The surface this binder covered was mostly the face of a β-sheet, where aromatic and aliphatic side chains lay among small polar groups and a few acidic ones, with loops at the margins. It belonged to the glycine cleavage system transcriptional repressor from Gammaproteobacteria. The binder was a helical miniprotein of 70 residues that met the sheet with its second and third helices.

Target sequence: MTTPPSQREQFLVINAMGSEPTAMAQQLARLCVEQRCLIVSSRMSRHGSCSVLLLQVSGPWDALARLESLLPGIAKREKLSLSIGRSQPIEDRPQTLPYNVFVTAAQRPELLAELSQFFQLLGISIEELNSFTYLAQHTGTAMINLSLTIAIPAETQLSWLREQFLDFCDELNLDAVIEPWRPLH

Starting binder: SEMEEIIEELERGVERVARRDGDLGARLRDQLDLMRELEREGSAEARRKFAQAAPLVAALIRAWFRRQRR

Structure prediction before any mutation:
């Protein structure tokens, strides 16, 4: 016995890239409305002449299928690069606690990979990541600031994790801190 | 302005750090210089970078004071 696909909530994840962010957002949002789909989350960022729009869209299976079939046409007309995937809610999700991680250091190409590997080996999910490079005024050295939000499994021994993280950062000469998530004001 | 108030508060903390840890103090001052530049620029991008840098500086100051109490 099976549940008809059109009766289960599903998500379509749309990652769009193009040069006209406002038009891209308007066209994709309008298409979602026309297909009776709901945008449940969205994020857009501009990176020079290129902009990226990420949409999470919900709806019945048949509505999402119609939306998915129409996306290539918009991509061609609007000169967008699209990546499209299906996703479902994570049903067996362990409890986690949000933490902020702040890192600053001399810019090195390996740094993000090393940080990502540290958390991956400990089973810790990186939920958000933001970074930028700048030139230190006094030395002219290229520096990088990184801000991460991580999801720490509730059973994790936090004092042990902090010790491991600080040892890791000392080895790599990073100025860094890990602390409970707090909103910015 | 709100950004100026944030810079002034962080500057007091950075100066306390600099009195006992000159190397970290200098690196934190570089962050304050960045924040002043971003405030002057005032663009949407500059404000986003300011909003990222400020909590980073504050967190480093707090962590440094925690370590001093050992």
């Amino acid at each position: 016995m099976t549940t008809p696909p059109s009766q289960r909530e599903q998500f379509l994840v749309i990652n769009a890239m193009g040069s006209e962010p406002t038009a891209m957002a308007q066209q994709l949002a309008r298409l979602c409305v026309e297909q009776r789909c709901l945008i449940v989350s969205s994020r857009m960022s501009r990176h020079g002449s290129c902009s990226v729009l990420l949409l999470q869209v919900s709806g019945p299976w048949d509505a999402l299928a119609r939306l998915e079939s129409l996306l290539p046409g918009i991509a061609k007309r609007e000169k967008l690069s699209l990546s499209i995937g299906r996703s479902q809610p994570i049903e067996d999700r362990p409890q986690t606690l949000p933490y902020n991680v702040f890192v600053t250091a001399a810019q090195r190409p390996e740094l993000l990979a090393e940080l990502s590997q540290f958390f991956q080996l400990l089973g810790i999910s990186i939920e958000e990541l933001n970074s930028f490079t700048y030139l230190a005024q006094h030395t002219g050295t290229a520096m990088i600031n990184l801000s991460l939000t991580i999801a720490i499994p509730a059973e994790t021994q936090l004092s042990w994790l902090r010790e491991q993280f600080l040892d890791f950062c000392d080895e790599l000469n990073l100025d860094a801190v890990i602390e409970p998530w707090r909103p910015l004001h | 302005s709100e950004m100026e108030e944030i810079i002034e508060e962080l500057e007091r903390g950075v100066e306390r750090v600099a009195r006992r840890d000159g190397d970290l103090g200098a690196r934190l001052r570089d962050q304050l210089d960045l924040m002043r530049e971003l405030e002057r620029e005032g663009s949407a991008e500059a404000r986003r970078k300011f909003a990222q840098a400020a909590p980073l500086v504050a967190a480093l100051i707090r962590a440094w004071f925690r370590r001093q109490r050992r």

Every structure and every effect on binding described here was computed, and none was measured. Each round made one substitution in the best design so far.

Round 1 made L60V in helix 3, and predicted affinity fell sharply. The binder's Leu60 had rested against the target's Asp175 and Ala176, but with valine the complex could not be modelled reliably. Valine is shorter, and its branch at the β-carbon suits a helix poorly, so lost reach and a less stable helix were both plausible causes. Leucine stayed.

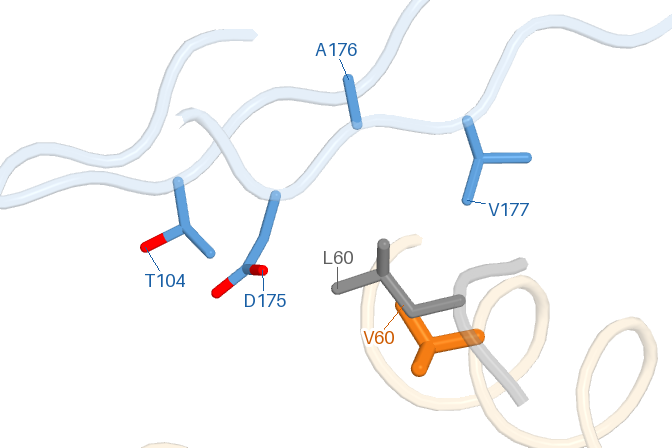
L60V, with the old side chain in gray, the new one in orange, and target residues Thr104, Asp175, Ala176 and Val177 in blue. These views use one predicted model apiece and draw its polar contacts as dashes; some don't hold up in repeat predictions, and the text doesn't count them.

In round 2, L34I in helix 2 was predicted to bind worse. The binder's Leu34 had lain against the target's Phe132 and Tyr134, while the isoleucine variant had no dependable placement and was dropped. The two side chains are isomers, which suggested that shape or helix preference mattered beyond hydrophobicity.

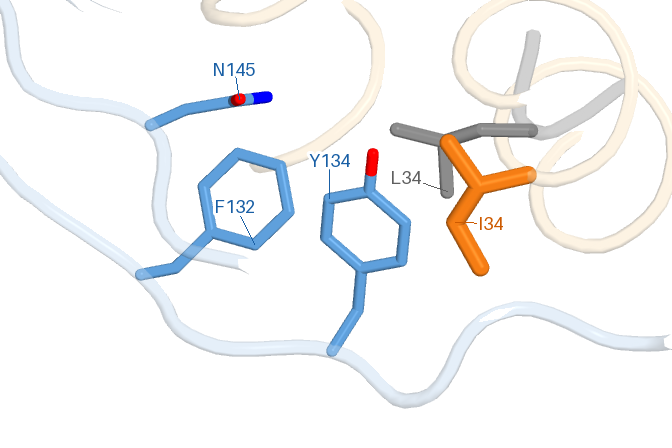
L34I beside the target's Phe132, Tyr134 and Asn145.

Round 3 put Q52M into helix 3, and the modelled interface improved. The binder's Gln52 had hydrogen-bonded to the target backbone at Asn130 and Asn145 and touched Asn130, Phe132 and Ser147. Methionine gave up those bonds and lay along the target's Asn130, Ser131 and Phe132. A flexible nonpolar chain probably suited the aromatic ring and cost less to remove from water than an amide. Met52 was carried forward.

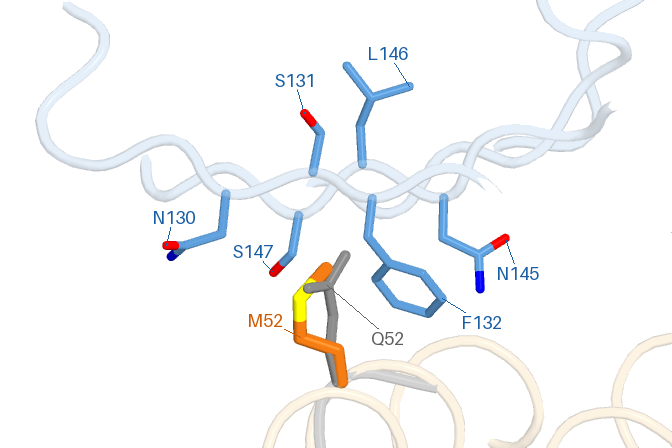
Q52M with target residues Asn130 to Phe132 and Asn145 to Ser147.

With A63Y in round 4, predicted affinity was much lower. The binder's Ala63, in helix 3, had sat against the target's Val177, whereas tyrosine reached Leu166. Along the same helix, Leu56, Ala59 and Leu60 lost their respective contacts with the target's Asn145, Phe102 and Ala176, although Met52 gained Ser147 and Ala59 gained Val177. The large ring seemed to have shifted the helix, and alanine was retained.

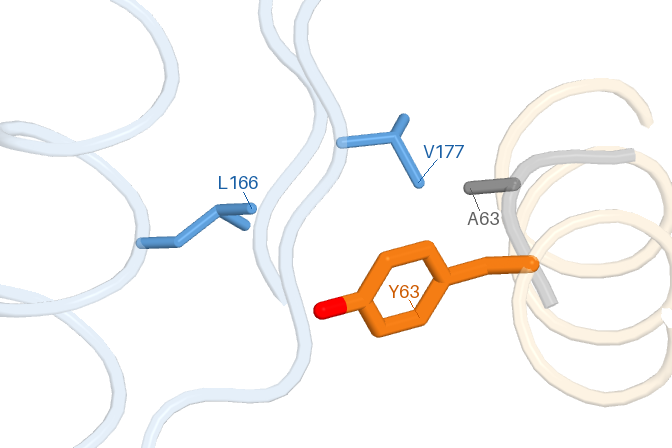
A63Y near the target's Leu166 and Val177.

Round 5 tried L34A, and the modelled interface deteriorated badly. Alanine still touched the target's Tyr134 but no longer reached Phe132. A new contact between the binder's Gln31 and that same tyrosine apparently could not make up for leaving the phenylalanine less covered.

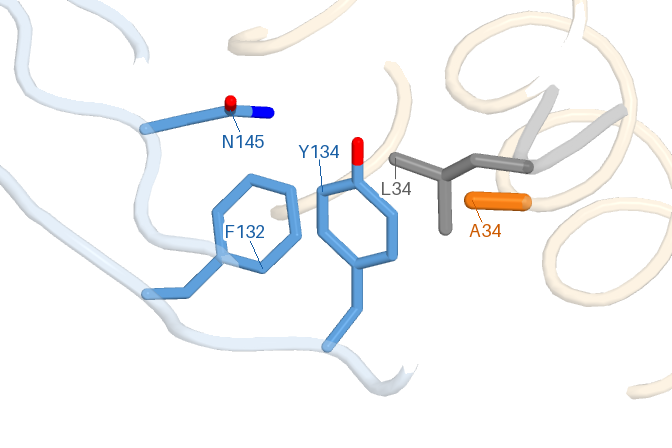
L34A with target residues Phe132, Tyr134 and Asn145.

D33E, in round 6, left predicted affinity essentially unchanged. The binder's Asp33, in helix 2, had leaned on Gln137 and hydrogen-bonded to His138 in a target loop. The longer glutamate only grazed both, which suggested that these contacts contributed little. Aspartate remained.

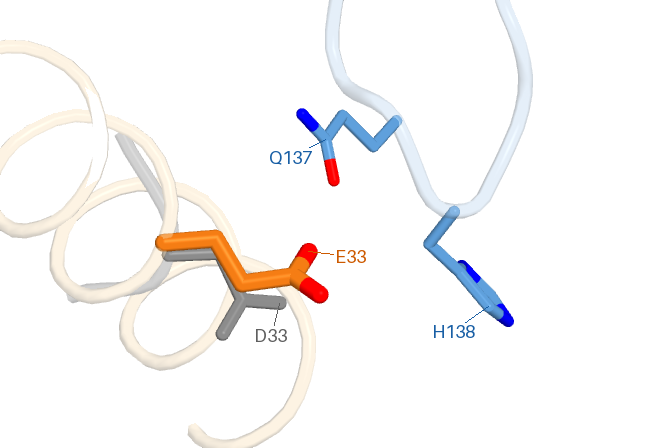
D33E next to the target's Gln137 and His138.

Round 7 introduced A59I in helix 3, and the design was predicted to bind far worse. The methyl group of the binder's Ala59 had met the target's Phe102. Isoleucine gave no trustworthy model of the complex, so crowding between helix and sheet was a likely explanation but could not be confirmed.

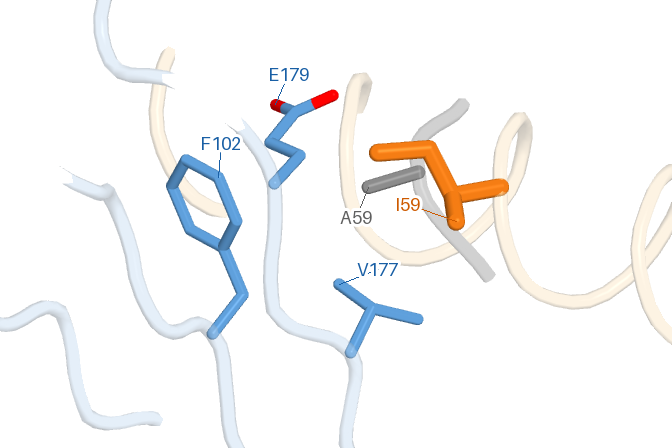
A59I among target residues Phe102, Val177 and Glu179.

Predicted affinity fell with L34H in round 8. Histidine touched the target's Phe132 and Tyr134 as leucine had. The binder's Gln31 also gained contact with the target's Tyr134, and Met52 with its Asn145 and Leu146, so the contacts did not explain the decline. Burying a polar ring in leucine's place may have carried a cost.

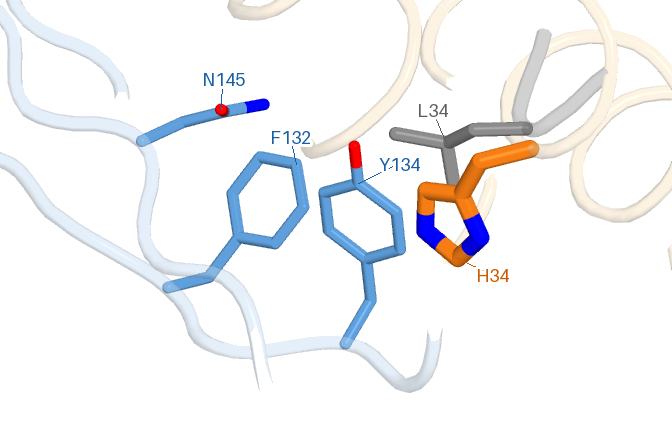
L34H alongside the target's Phe132, Tyr134 and Asn145.

Round 9 tested A59T, and predicted affinity dropped steeply. Where alanine had fitted against the target's Phe102, threonine left the binder's placement uncertain. Even this modest enlargement was poorly tolerated, though threonine's hydroxyl and β-branch may have added to the problem.

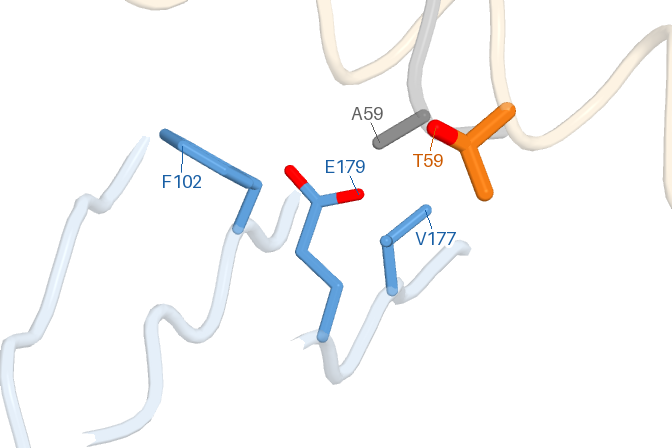
A59T with the target's Phe102, Val177 and Glu179.

In round 10, L56P made the modelled interface deteriorate severely. The binder's Leu56 had reached from helix 3 to the target's Phe102, Thr104 and Asn145, and no credible bound arrangement emerged with proline. Proline lacks both leucine's reach and the backbone NH needed for helical hydrogen bonding, so it probably damaged the helix as well as the contact.

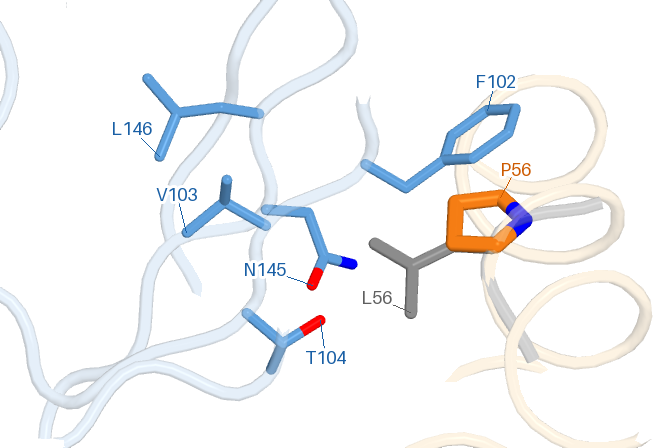
L56P near target residues Phe102, Thr104 and Asn145.

Round 11 made L60F, and predicted affinity held about level. Phenylalanine kept leucine's contacts with the target's Asp175, Ala176 and Val177 and added Thr104, which the binder's Leu56 lost. The site seemed to have room for a larger hydrophobic group, but the extra contact amounted to a trade, and leucine stayed.

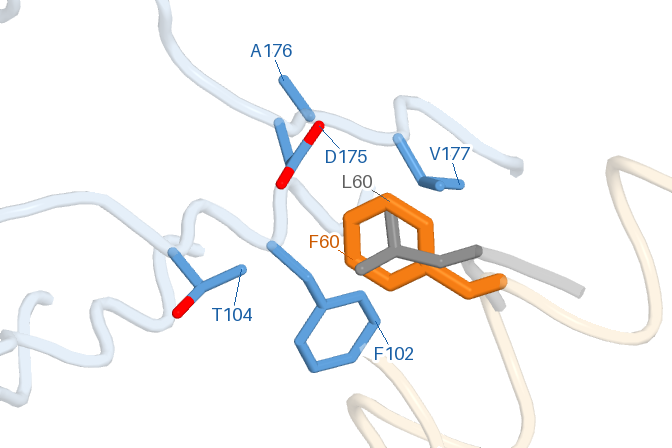
L60F with the target's Thr104, Asp175, Ala176 and Val177.

With L24F in round 12, predicted affinity rose. The binder's Leu24, in helix 2, had only brushed the target's Asp175, and phenylalanine settled against it. The broader ring plausibly covered more surface beside the salt bridge between that aspartate and the binder's Arg27. Phe24 joined Met52 in the best design so far.

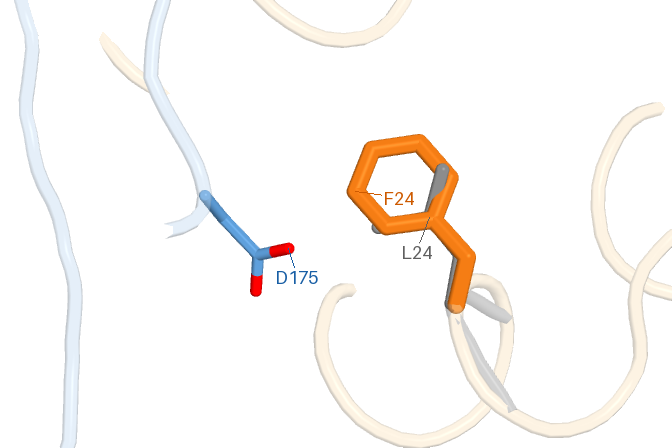
L24F beside the target's Asp175.

Round 13 applied L34A to this updated design, which was then predicted to bind much worse. Alanine again kept the target's Tyr134 and lost Phe132. Elsewhere, the binder's Asp30 and Met52 gained contacts, while Leu60 parted from the target's Val177. A large loss in both backgrounds strengthened the case that position 34 needed to reach both rings.

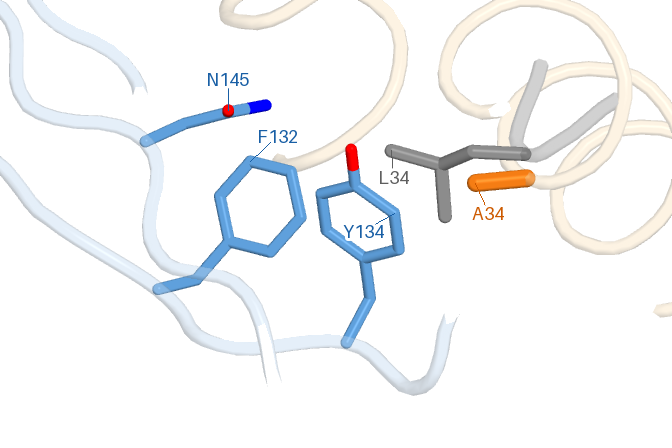
L34A near the target's Phe132, Tyr134 and Asn145.

A59H, in round 14, gave far lower predicted affinity. Histidine kept alanine's contact with the target's Phe102 and extended to Val177 and Glu179, but the binder's Ala63 lost its hold on that valine. The ring may have propped the helix away from the sheet.

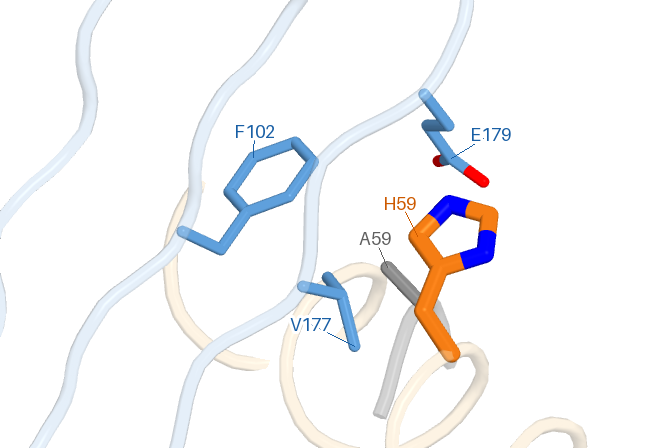
A59H alongside target residues Phe102, Val177 and Glu179.

Round 15 tried A59Y, and the modelled interface deteriorated greatly. Tyrosine likewise touched the target's Phe102, Val177 and Glu179. The binder's Arg62 lost its salt bridge to that glutamate, Leu56 lost the target's Asn145, and Met52 moved from the target's Ser131 to Leu146 and Ser147. With isoleucine, threonine and histidine, this pointed to a gap too narrow for much more than a methyl group.

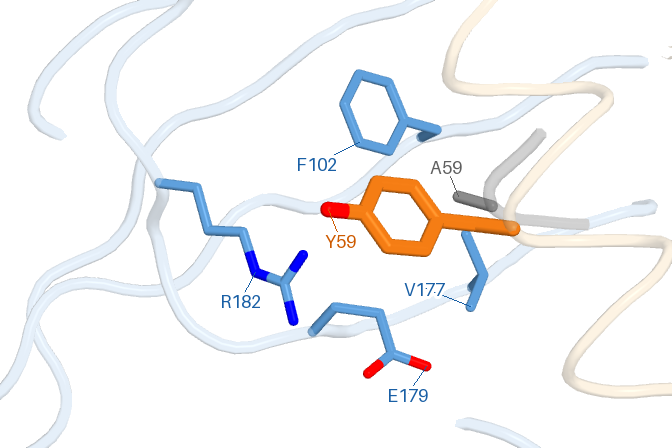
A59Y with the target's Phe102, Val177, Glu179 and Arg182.

In round 16, Q31N in helix 2 was predicted to bind better. The binder's Gln31 had hydrogen-bonded to the target's Thr104, Tyr134 and Asn145, and asparagine kept the same partners, so the contacts alone did not account for the gain. A shorter amide may have sacrificed less freedom of motion in making those bonds. Asn31 was kept.

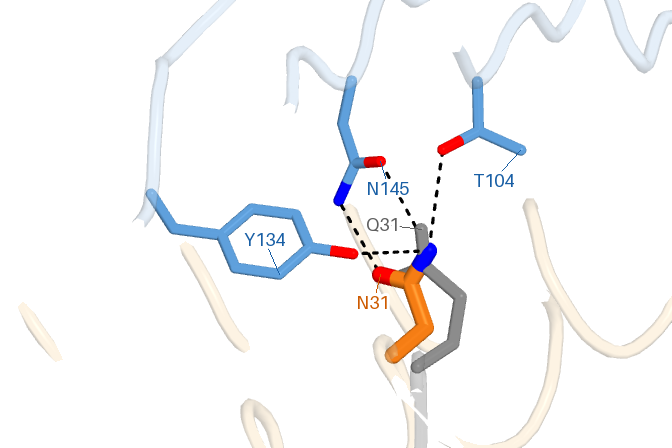
Q31N among target residues Thr104, Tyr134 and Asn145.

Round 17 made L60T, and predicted affinity fell a long way. In this background the binder's Leu60 had touched the target's Ala176 and Val177, while the threonine variant could not be positioned with any certainty. Like valine, threonine is short and β-branched, and probably served both the contact and the helix less well than leucine or phenylalanine.

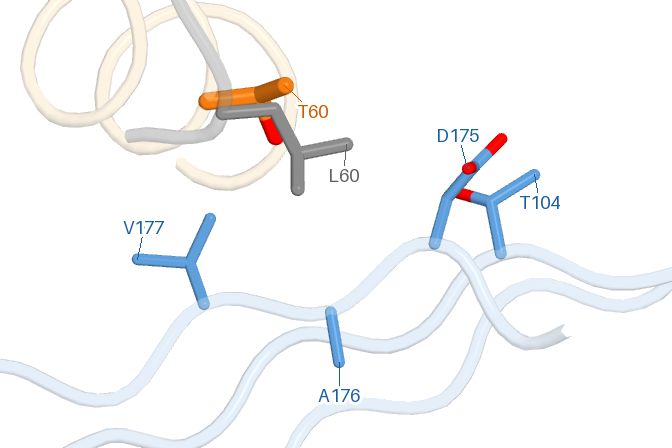
L60T near the target's Thr104, Asp175, Ala176 and Val177.

The best design overall combined L24F, Q31N and Q52M. It was predicted to bind far better than the starting binder, and its interface was modelled with confidence.

Final binder: SEMEEIIEELERGVERVARRDGDFGARLRDNLDLMRELEREGSAEARRKFAMAAPLVAALIRAWFRRQRR

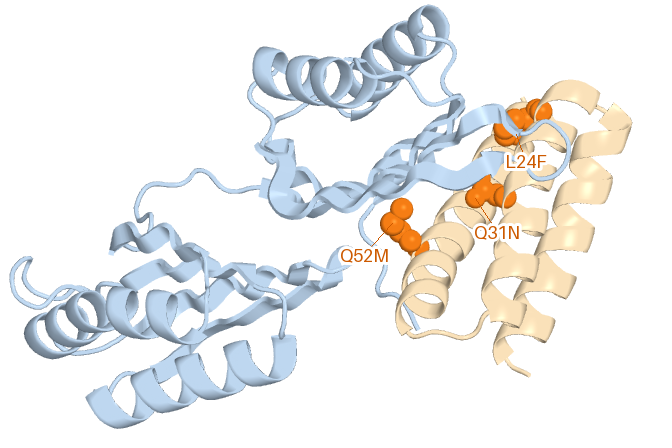
The whole final complex, with the target in pale blue, the binder in pale orange, and the side chains that differ from the start as orange spheres.

Against this target, the predictions favored nonpolar side chains fitted closely to the sheet. On the binder, that meant leucine at 34 over the target's Phe132 and Tyr134, methionine at 52 along its Asn130 to Phe132, leucine at 56 on its Phe102, and leucine or phenylalanine at 60 by its Ala176 and Val177. Phenylalanine at 24 was preferred beside the target's Asp175, and alanine at 59 and 63, where helix 3 appeared to run close to the sheet.

Among polar positions, they favored asparagine at 31, bonded to the target's Thr104, Tyr134 and Asn145, while position 33 accepted either acidic residue. The binder's Arg27 and Arg62 retained salt bridges to the target's Asp175 and Glu179, though neither was tested by substitution. The predictions argued against enlarging Ala59, a bulky ring at 63, proline at 56, short β-branched residues at 60, and a smaller, β-branched or polar replacement for Leu34.